An arginine on a helix of the target, a sugar phosphate isomerase/epimerase from Corynebacterium, stood out as the one charged side chain in a largely hydrophobic site. The rest of the site consisted of its helical neighbours, the loop after them and the target's N-terminal strand.

Target sequence: MNIILSGTFTTRQDFFTLLGRAVWGVERSAPTNLDGMVDLIRESGLSSITVTGSWQVDTLDSERIEEVCDDLDVALKLNF

Starting nanobody sequence: QVQLQESGGGLVQTGGSLRLSCKASGRTFSIYAMAWSRQAPGKQREFVASILIETGSTYYSGSVKGRFTVSRDNAKETVYLQMNDLKPEDSAVYYCAAHDAAIITDNPNTADYWGRGTQVTVSS

Modelled complex:
């Protein structure tokens, strides 16, 4: 599964919300923490995430998101 | 609150072309992405192509890339799928879909709005 998320991302929840919409659709609530993101990736077989637009998520949260993707073999591209 | 209606399906010979249309009506200002999917009998629905409304960025499944083109006519609130070099394996019901968020996904089951579908049959 490969997805592209477009928007302005100021918090990690902005990212989690669009990620949930792309993978689970409208009938399931988006992740609210990193453990929920891990569950989403393991359940979906997600292979890549490309982010376009504006990424303003703080450095610590960004690093944690990148680590989750790296640990689970998900290609993450933050295209600015 | 958004209705999607596909048209343009039919019977076509191998190597032929068809152009599908999807007209959106209702509260269309809330639509940020539109997509095409298809389902053949006894198979799972699969992603075909999509377009981000604001940027015009397009994405295609590997099976149709180079043969199919998605486009939008903003004045008519219509999205098109131009299908060239059609093959029997392209035979399916084609569904138009719309997202109220700016996402592209190859998961064919996540859209907020769905059309009723149009049949495309490619004969040998």

All structures and outcomes described here were computed, by predicting each complex and assessing its interface, and none was measured. Residues are numbered sequentially along each chain, without an antibody numbering scheme.

The starting binder met the target mainly through its third complementarity-determining loop, CDR3. Binder Ala102, Ile104 and Asp106 made backbone hydrogen bonds with target Ser6, Ile4 and Asn2, running alongside the strand. Binder Ile103, Thr105, Asn107 and Thr110 reached the helix, while Asp100 and Asp112 formed salt bridges with its arginine, Arg21. From CDR2, Tyr59 rested against target Ile4.

## Variant 1: Asn107Leu

Swapping binder Asn107 for leucine decreased predicted affinity. The asparagine had lain against target Met1 and hydrogen-bonded to the backbone of target Val23. Leucine is similar in size, but its side chain cannot make that bond, which may explain the loss. The variant could not be placed reliably on the target, and the starting design was kept.

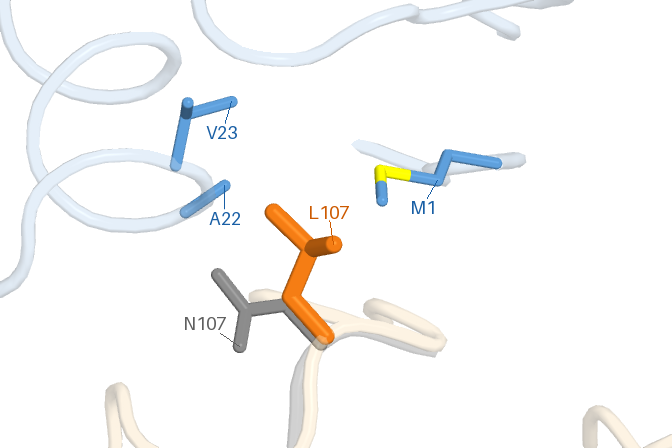
Asn107Leu near target Met1, Ala22 and Val23, with the old side chain in gray, the new one in orange and target residues in blue. Each close-up shows one of several predicted models, with close polar atoms joined by dashes; the text counts only contacts that most of the models share.

## Variant 2: Ala102Leu

Ala102Leu also lowered predicted affinity relative to the start. Alanine had sat against target Ser6, with the two backbones hydrogen-bonded. The leucine variant had no dependable pose, so its contacts were unknown, but a bulky side chain may have been hard to fit where the chains ran so close.

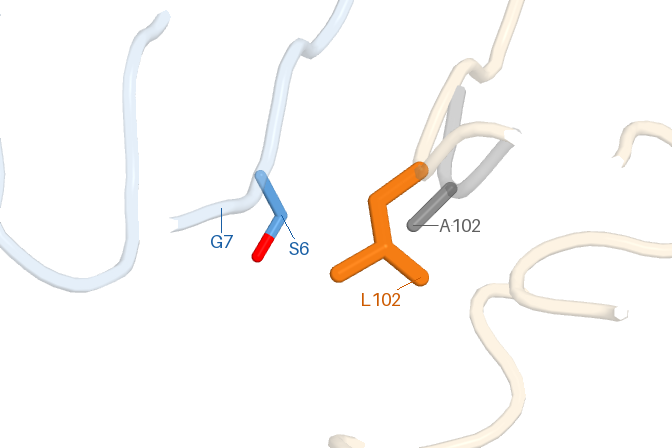
Ala102Leu beside target Ser6 and Gly7.

## Variant 3: Ala101Val

With Ala101Val, predicted affinity increased. Alanine had only grazed target Leu18 and Arg21, whereas valine settled against Arg21. An arginine has a hydrocarbon stem beneath its charged tip, and the added methyl groups probably made use of that surface. This variant became the best design so far, and Val101 was carried forward.

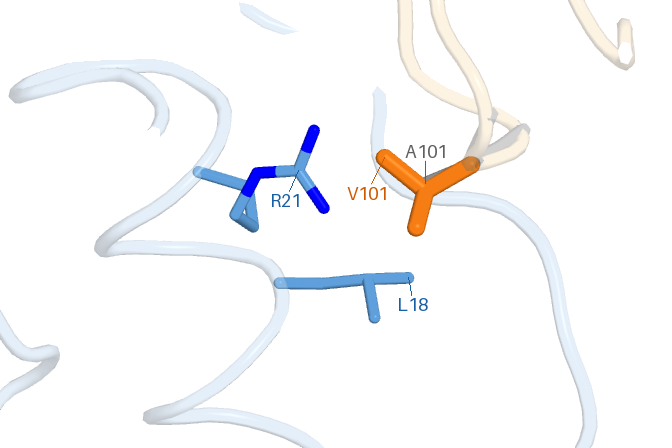
Ala101Val with target Leu18 and Arg21.

## Variant 4: Thr110Ser

Thr110Ser reduced predicted affinity compared with the best design so far. Threonine had rested on target Gly25, but serine merely brushed Arg21, Ala22 and Gly25. Binder Thr105 also lost its packing against target Ala22. Since serine retains the hydroxyl and lacks the methyl group, the nonpolar part of threonine seemed to be the useful one.

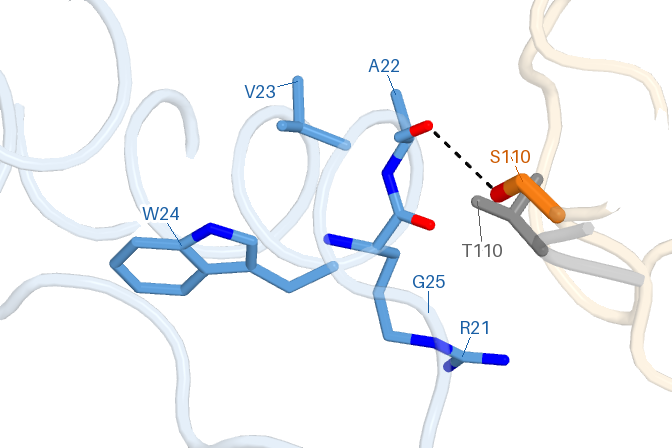
Thr110Ser beside the target stretch from Arg21 to Gly25.

## Variant 5: Ile104Tyr

Predicted affinity fell with Ile104Tyr. Isoleucine had packed against target Ile4 and shared a backbone hydrogen bond with it. Tyrosine kept both interactions and also reached target Asn2 and Ile3, so the contacts did not explain the decrease. Touching more of the target was not enough to improve the design.

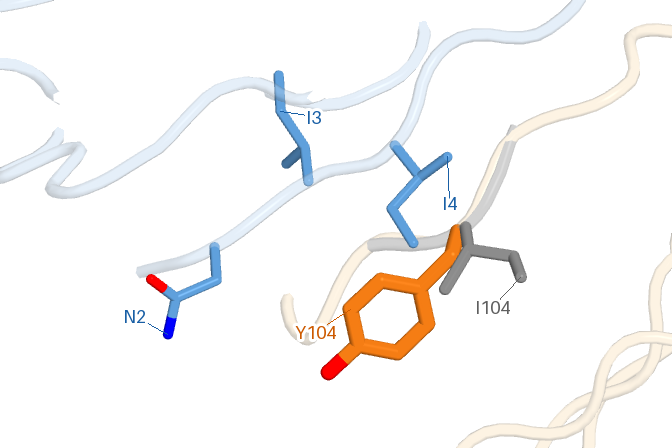
Ile104Tyr along target Asn2, Ile3 and Ile4.

## Variant 6: Ile103Asp

Ile103Asp caused a large decrease in predicted affinity. Isoleucine had nestled between the target's strand and helix, against Leu5, Leu18, Arg21 and Ala22. No trustworthy pose emerged for the aspartate variant. The swap probably removed central hydrophobic packing and put a charge where shedding water would be costly, even with Arg21 nearby.

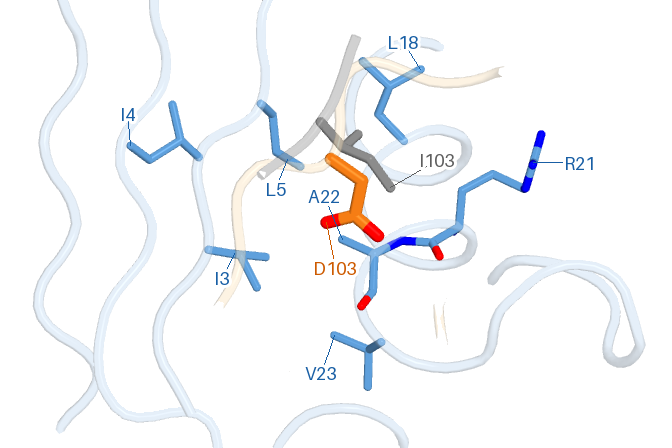
Ile103Asp laid onto the earlier design's pose, among target residues including Leu5, Leu18, Arg21 and Ala22.

## Variant 7: Asp100Glu

Asp100Glu left predicted affinity about the same. Aspartate had formed a salt bridge with target Arg21, while the longer glutamate made no consistent contact with the target despite having the same charge. That bridge therefore appeared to contribute little, and Asp100 stayed in place.

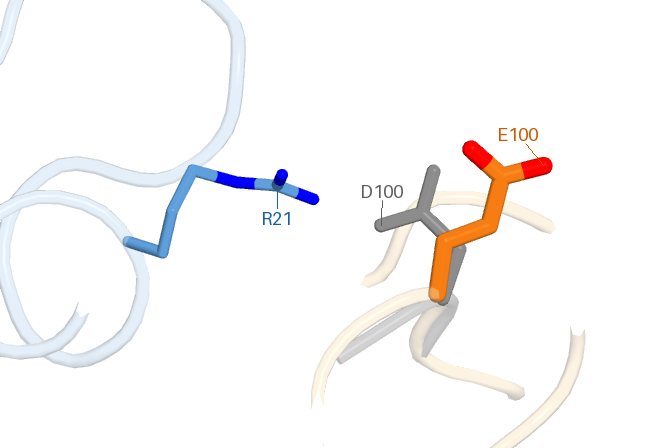
Asp100Glu near target Arg21.

## Variant 8: Asp100Gln

A neutral swap at the same position, Asp100Gln, made no appreciable difference to predicted affinity. The salt bridge gave way to a glancing contact with target Arg21. Together with the glutamate result, this suggested that the charge here was dispensable, perhaps because binder Asp112 offered the arginine another partner. The swap was not adopted.

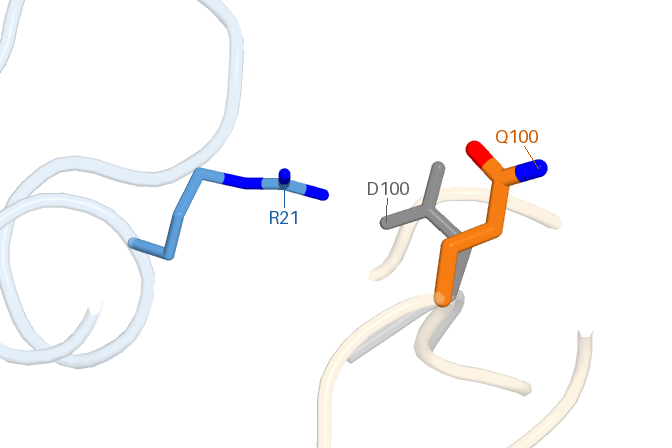
Asp100Gln near target Arg21.

## Variant 9: Tyr59Arg

In CDR2, Tyr59Arg left predicted affinity essentially unchanged. Tyrosine had leaned on target Ile4, and arginine lay against target Asn2 instead. Either one contact made up for the other or neither mattered much. The best design so far retained its tyrosine.

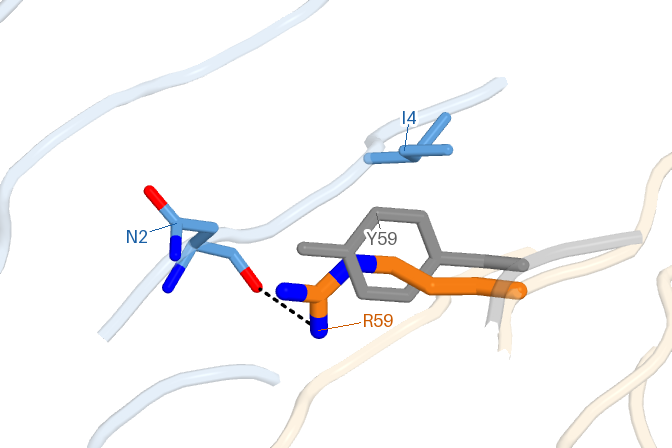
Tyr59Arg with target Asn2 and Ile4.

## Variant 10: Asp106His

Asp106His decreased predicted affinity. Aspartate had packed against target Met1 and Asn2 and held Asn2 through hydrogen bonds to both its backbone and its side chain. Histidine scarcely reached Asn2, and binder Asn107 lost its contact with Met1 as well. The rigid ring seemed a poor match for the polar network at this end of the strand.

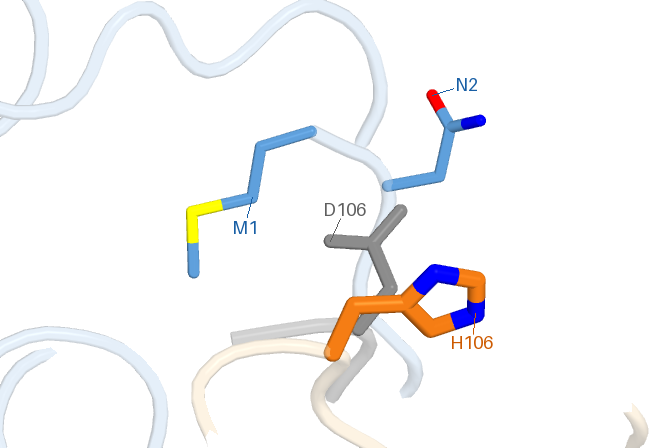
Asp106His beside target Met1 and Asn2.

## Variant 11: Ile104Leu

Predicted affinity dropped with Ile104Leu. Leucine preserved both the backbone hydrogen bond and the packing with target Ile4, so the contacts again offered no explanation. One possibility was that isoleucine, which branches next to the backbone, favored an extended strand conformation more than either leucine or tyrosine did.

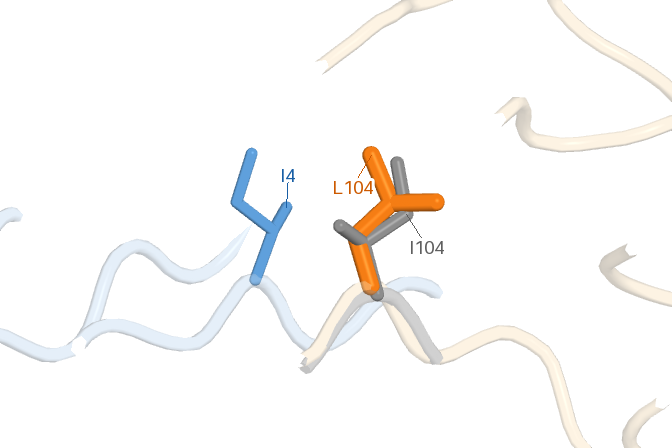
Ile104Leu against target Ile4.

## Variant 12: Thr105Leu

With Thr105Leu, predicted affinity decreased sharply. Threonine had sat against target Ala22 and hydrogen-bonded to its backbone, whereas the leucine variant could not be positioned with confidence. Leucine lacks the hydroxyl and needs more room. Either change could have been responsible, and this swap did not separate them.

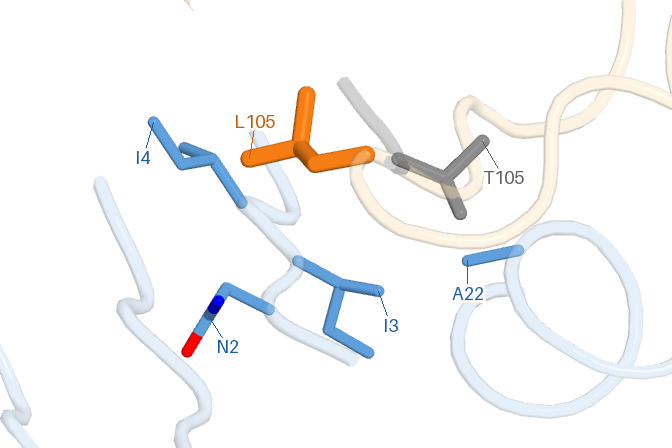
Thr105Leu laid onto the earlier design's pose, with target Asn2, Ile3, Ile4 and Ala22.

## Variant 13: Thr110Val

Thr110Val raised predicted affinity. Threonine had contacted target Gly25, and valine kept that contact while adding one with Trp24. Valine has nearly the same shape, with a methyl in place of the hydroxyl, so this result and the serine result both pointed to a preference for nonpolar surface. Val110 joined Val101 in the best design so far.

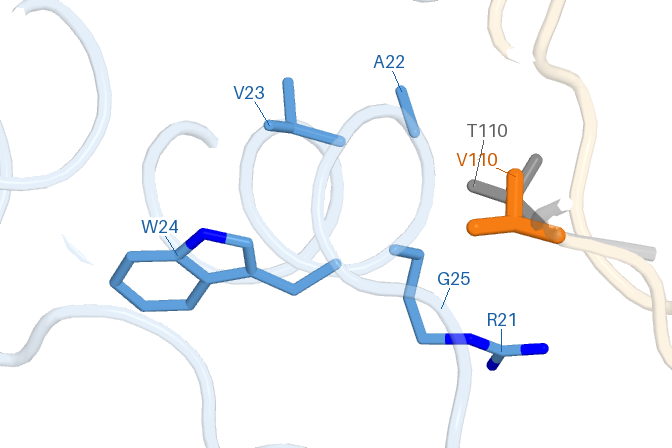
Thr110Val beside target Arg21 through Gly25, including Trp24.

## Variant 14: Asn107Ser

Asn107Ser brought a decrease in predicted affinity. Serine still touched target Met1 but lacked asparagine's hydrogen bond to the backbone of target Val23, and binder Val110 lost its packing on target Gly25. Serine was probably too short to make the bond. With the earlier leucine result, this suggested that the position needed both reach and polarity.

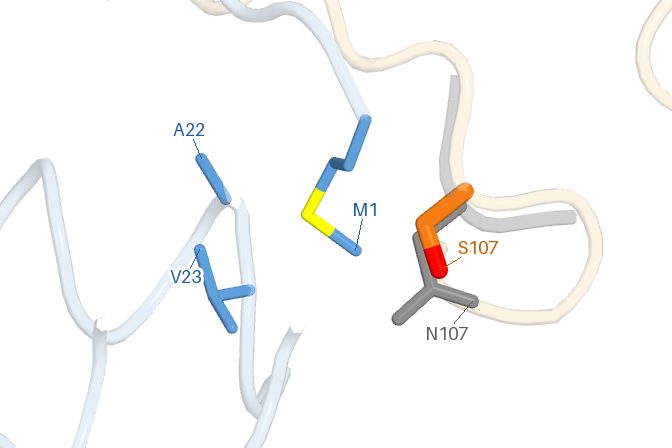
Asn107Ser near target Met1, Ala22 and Val23.

## Variant 15: Val110Ile

Predicted affinity held roughly steady with Val110Ile. Valine had contacted target Trp24 and Gly25, while isoleucine kept only Gly25, and the hydrogen bond from binder Asn107 to target Val23 disappeared. The contacts did not explain why these losses cost so little, a caution against attributing the results at position 107 to that bond alone. Val110 was retained.

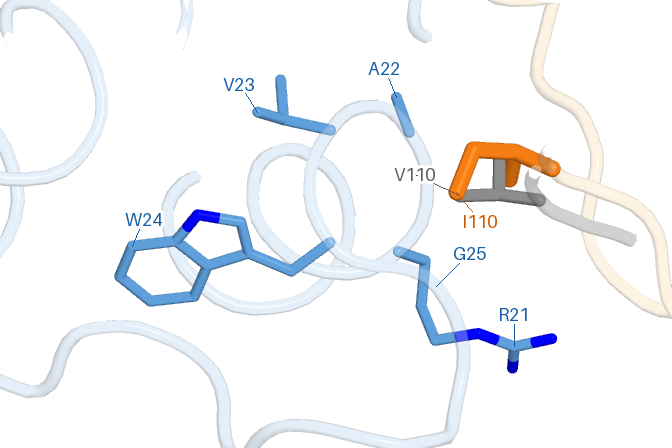
Val110Ile beside the target stretch from Arg21 to Gly25.

## Variant 16: Asp106Glu

Asp106Glu produced a large increase in predicted affinity. Glutamate made the same contacts as aspartate, packing against target Met1 and Asn2 and hydrogen-bonding to the backbone and side chain of Asn2. No new contact accounted for the gain, although the extra methylene may have let the same bonds form with less strain. Glu106 was carried into the best design so far.

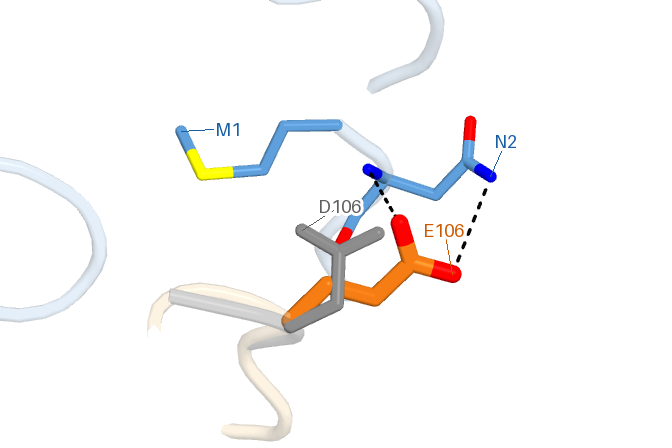
Asp106Glu beside target Met1 and Asn2.

## Variant 17: Ala102Pro

After Ala102Pro, predicted affinity was much as before. Proline kept alanine's packing and backbone hydrogen bond with target Ser6. Because proline has no backbone NH, the binder presumably supplied the carbonyl of that bond. Its compact ring apparently fitted where leucine had not, but it offered no gain, and alanine stayed.

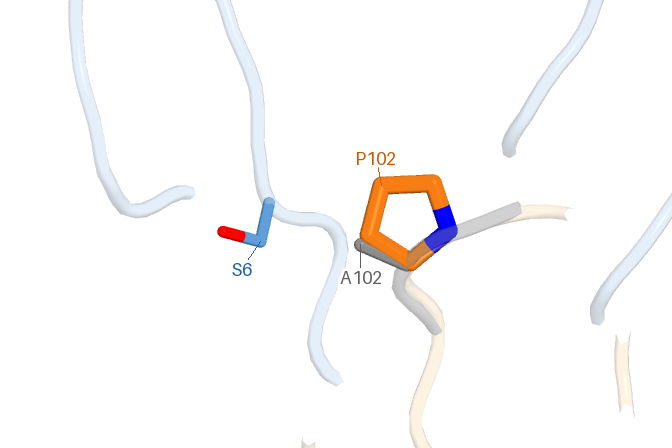
Ala102Pro against target Ser6.

## The resulting design

The best design overall was variant 16, which combined Ala101Val, Asp106Glu and Thr110Val. Its predicted affinity was far higher than that of the start, and its interface was modelled with confidence.

Final nanobody sequence: QVQLQESGGGLVQTGGSLRLSCKASGRTFSIYAMAWSRQAPGKQREFVASILIETGSTYYSGSVKGRFTVSRDNAKETVYLQMNDLKPEDSAVYYCAAHDVAIITENPNVADYWGRGTQVTVSS

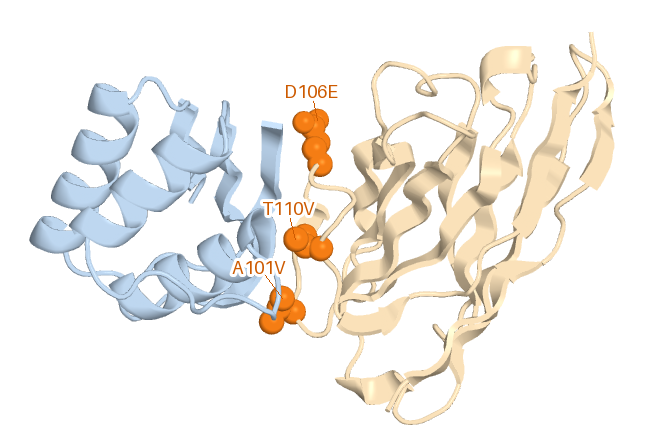
The whole final complex, with the target in pale blue, the binder in pale orange and the side chains that differ from the start as orange spheres.

## What the target wanted from a binder

The predictions favored a CDR3 that paired its backbone with target Asn2, Ile4 and Ser6 while covering the adjacent helix. Along the strand, they favored a compact alanine or proline at binder position 102, isoleucine at 104, and an acidic residue at 106, with glutamate well ahead of aspartate.

Toward the helix, they favored a hydrophobic Ile103 among target Leu5, Leu18, Arg21 and Ala22, along with polar Thr105 and Asn107 to meet the backbone of target Ala22 and Val23. Modest, branched nonpolar side chains suited the flanks: valine at 101 against target Arg21, and valine or isoleucine at 110 near target Gly25. Binder positions 59 and 100 tolerated the swaps tried. Asp112 kept its salt bridge with target Arg21 but was never varied, so its importance remained untested.

The changes most strongly disfavored were a charged aspartate at 103 and a bulky leucine at 105. The predictions also argued against leucine at 102, 104 or 107, tyrosine at 104, histidine at 106, and shortening 107 or 110 to serine.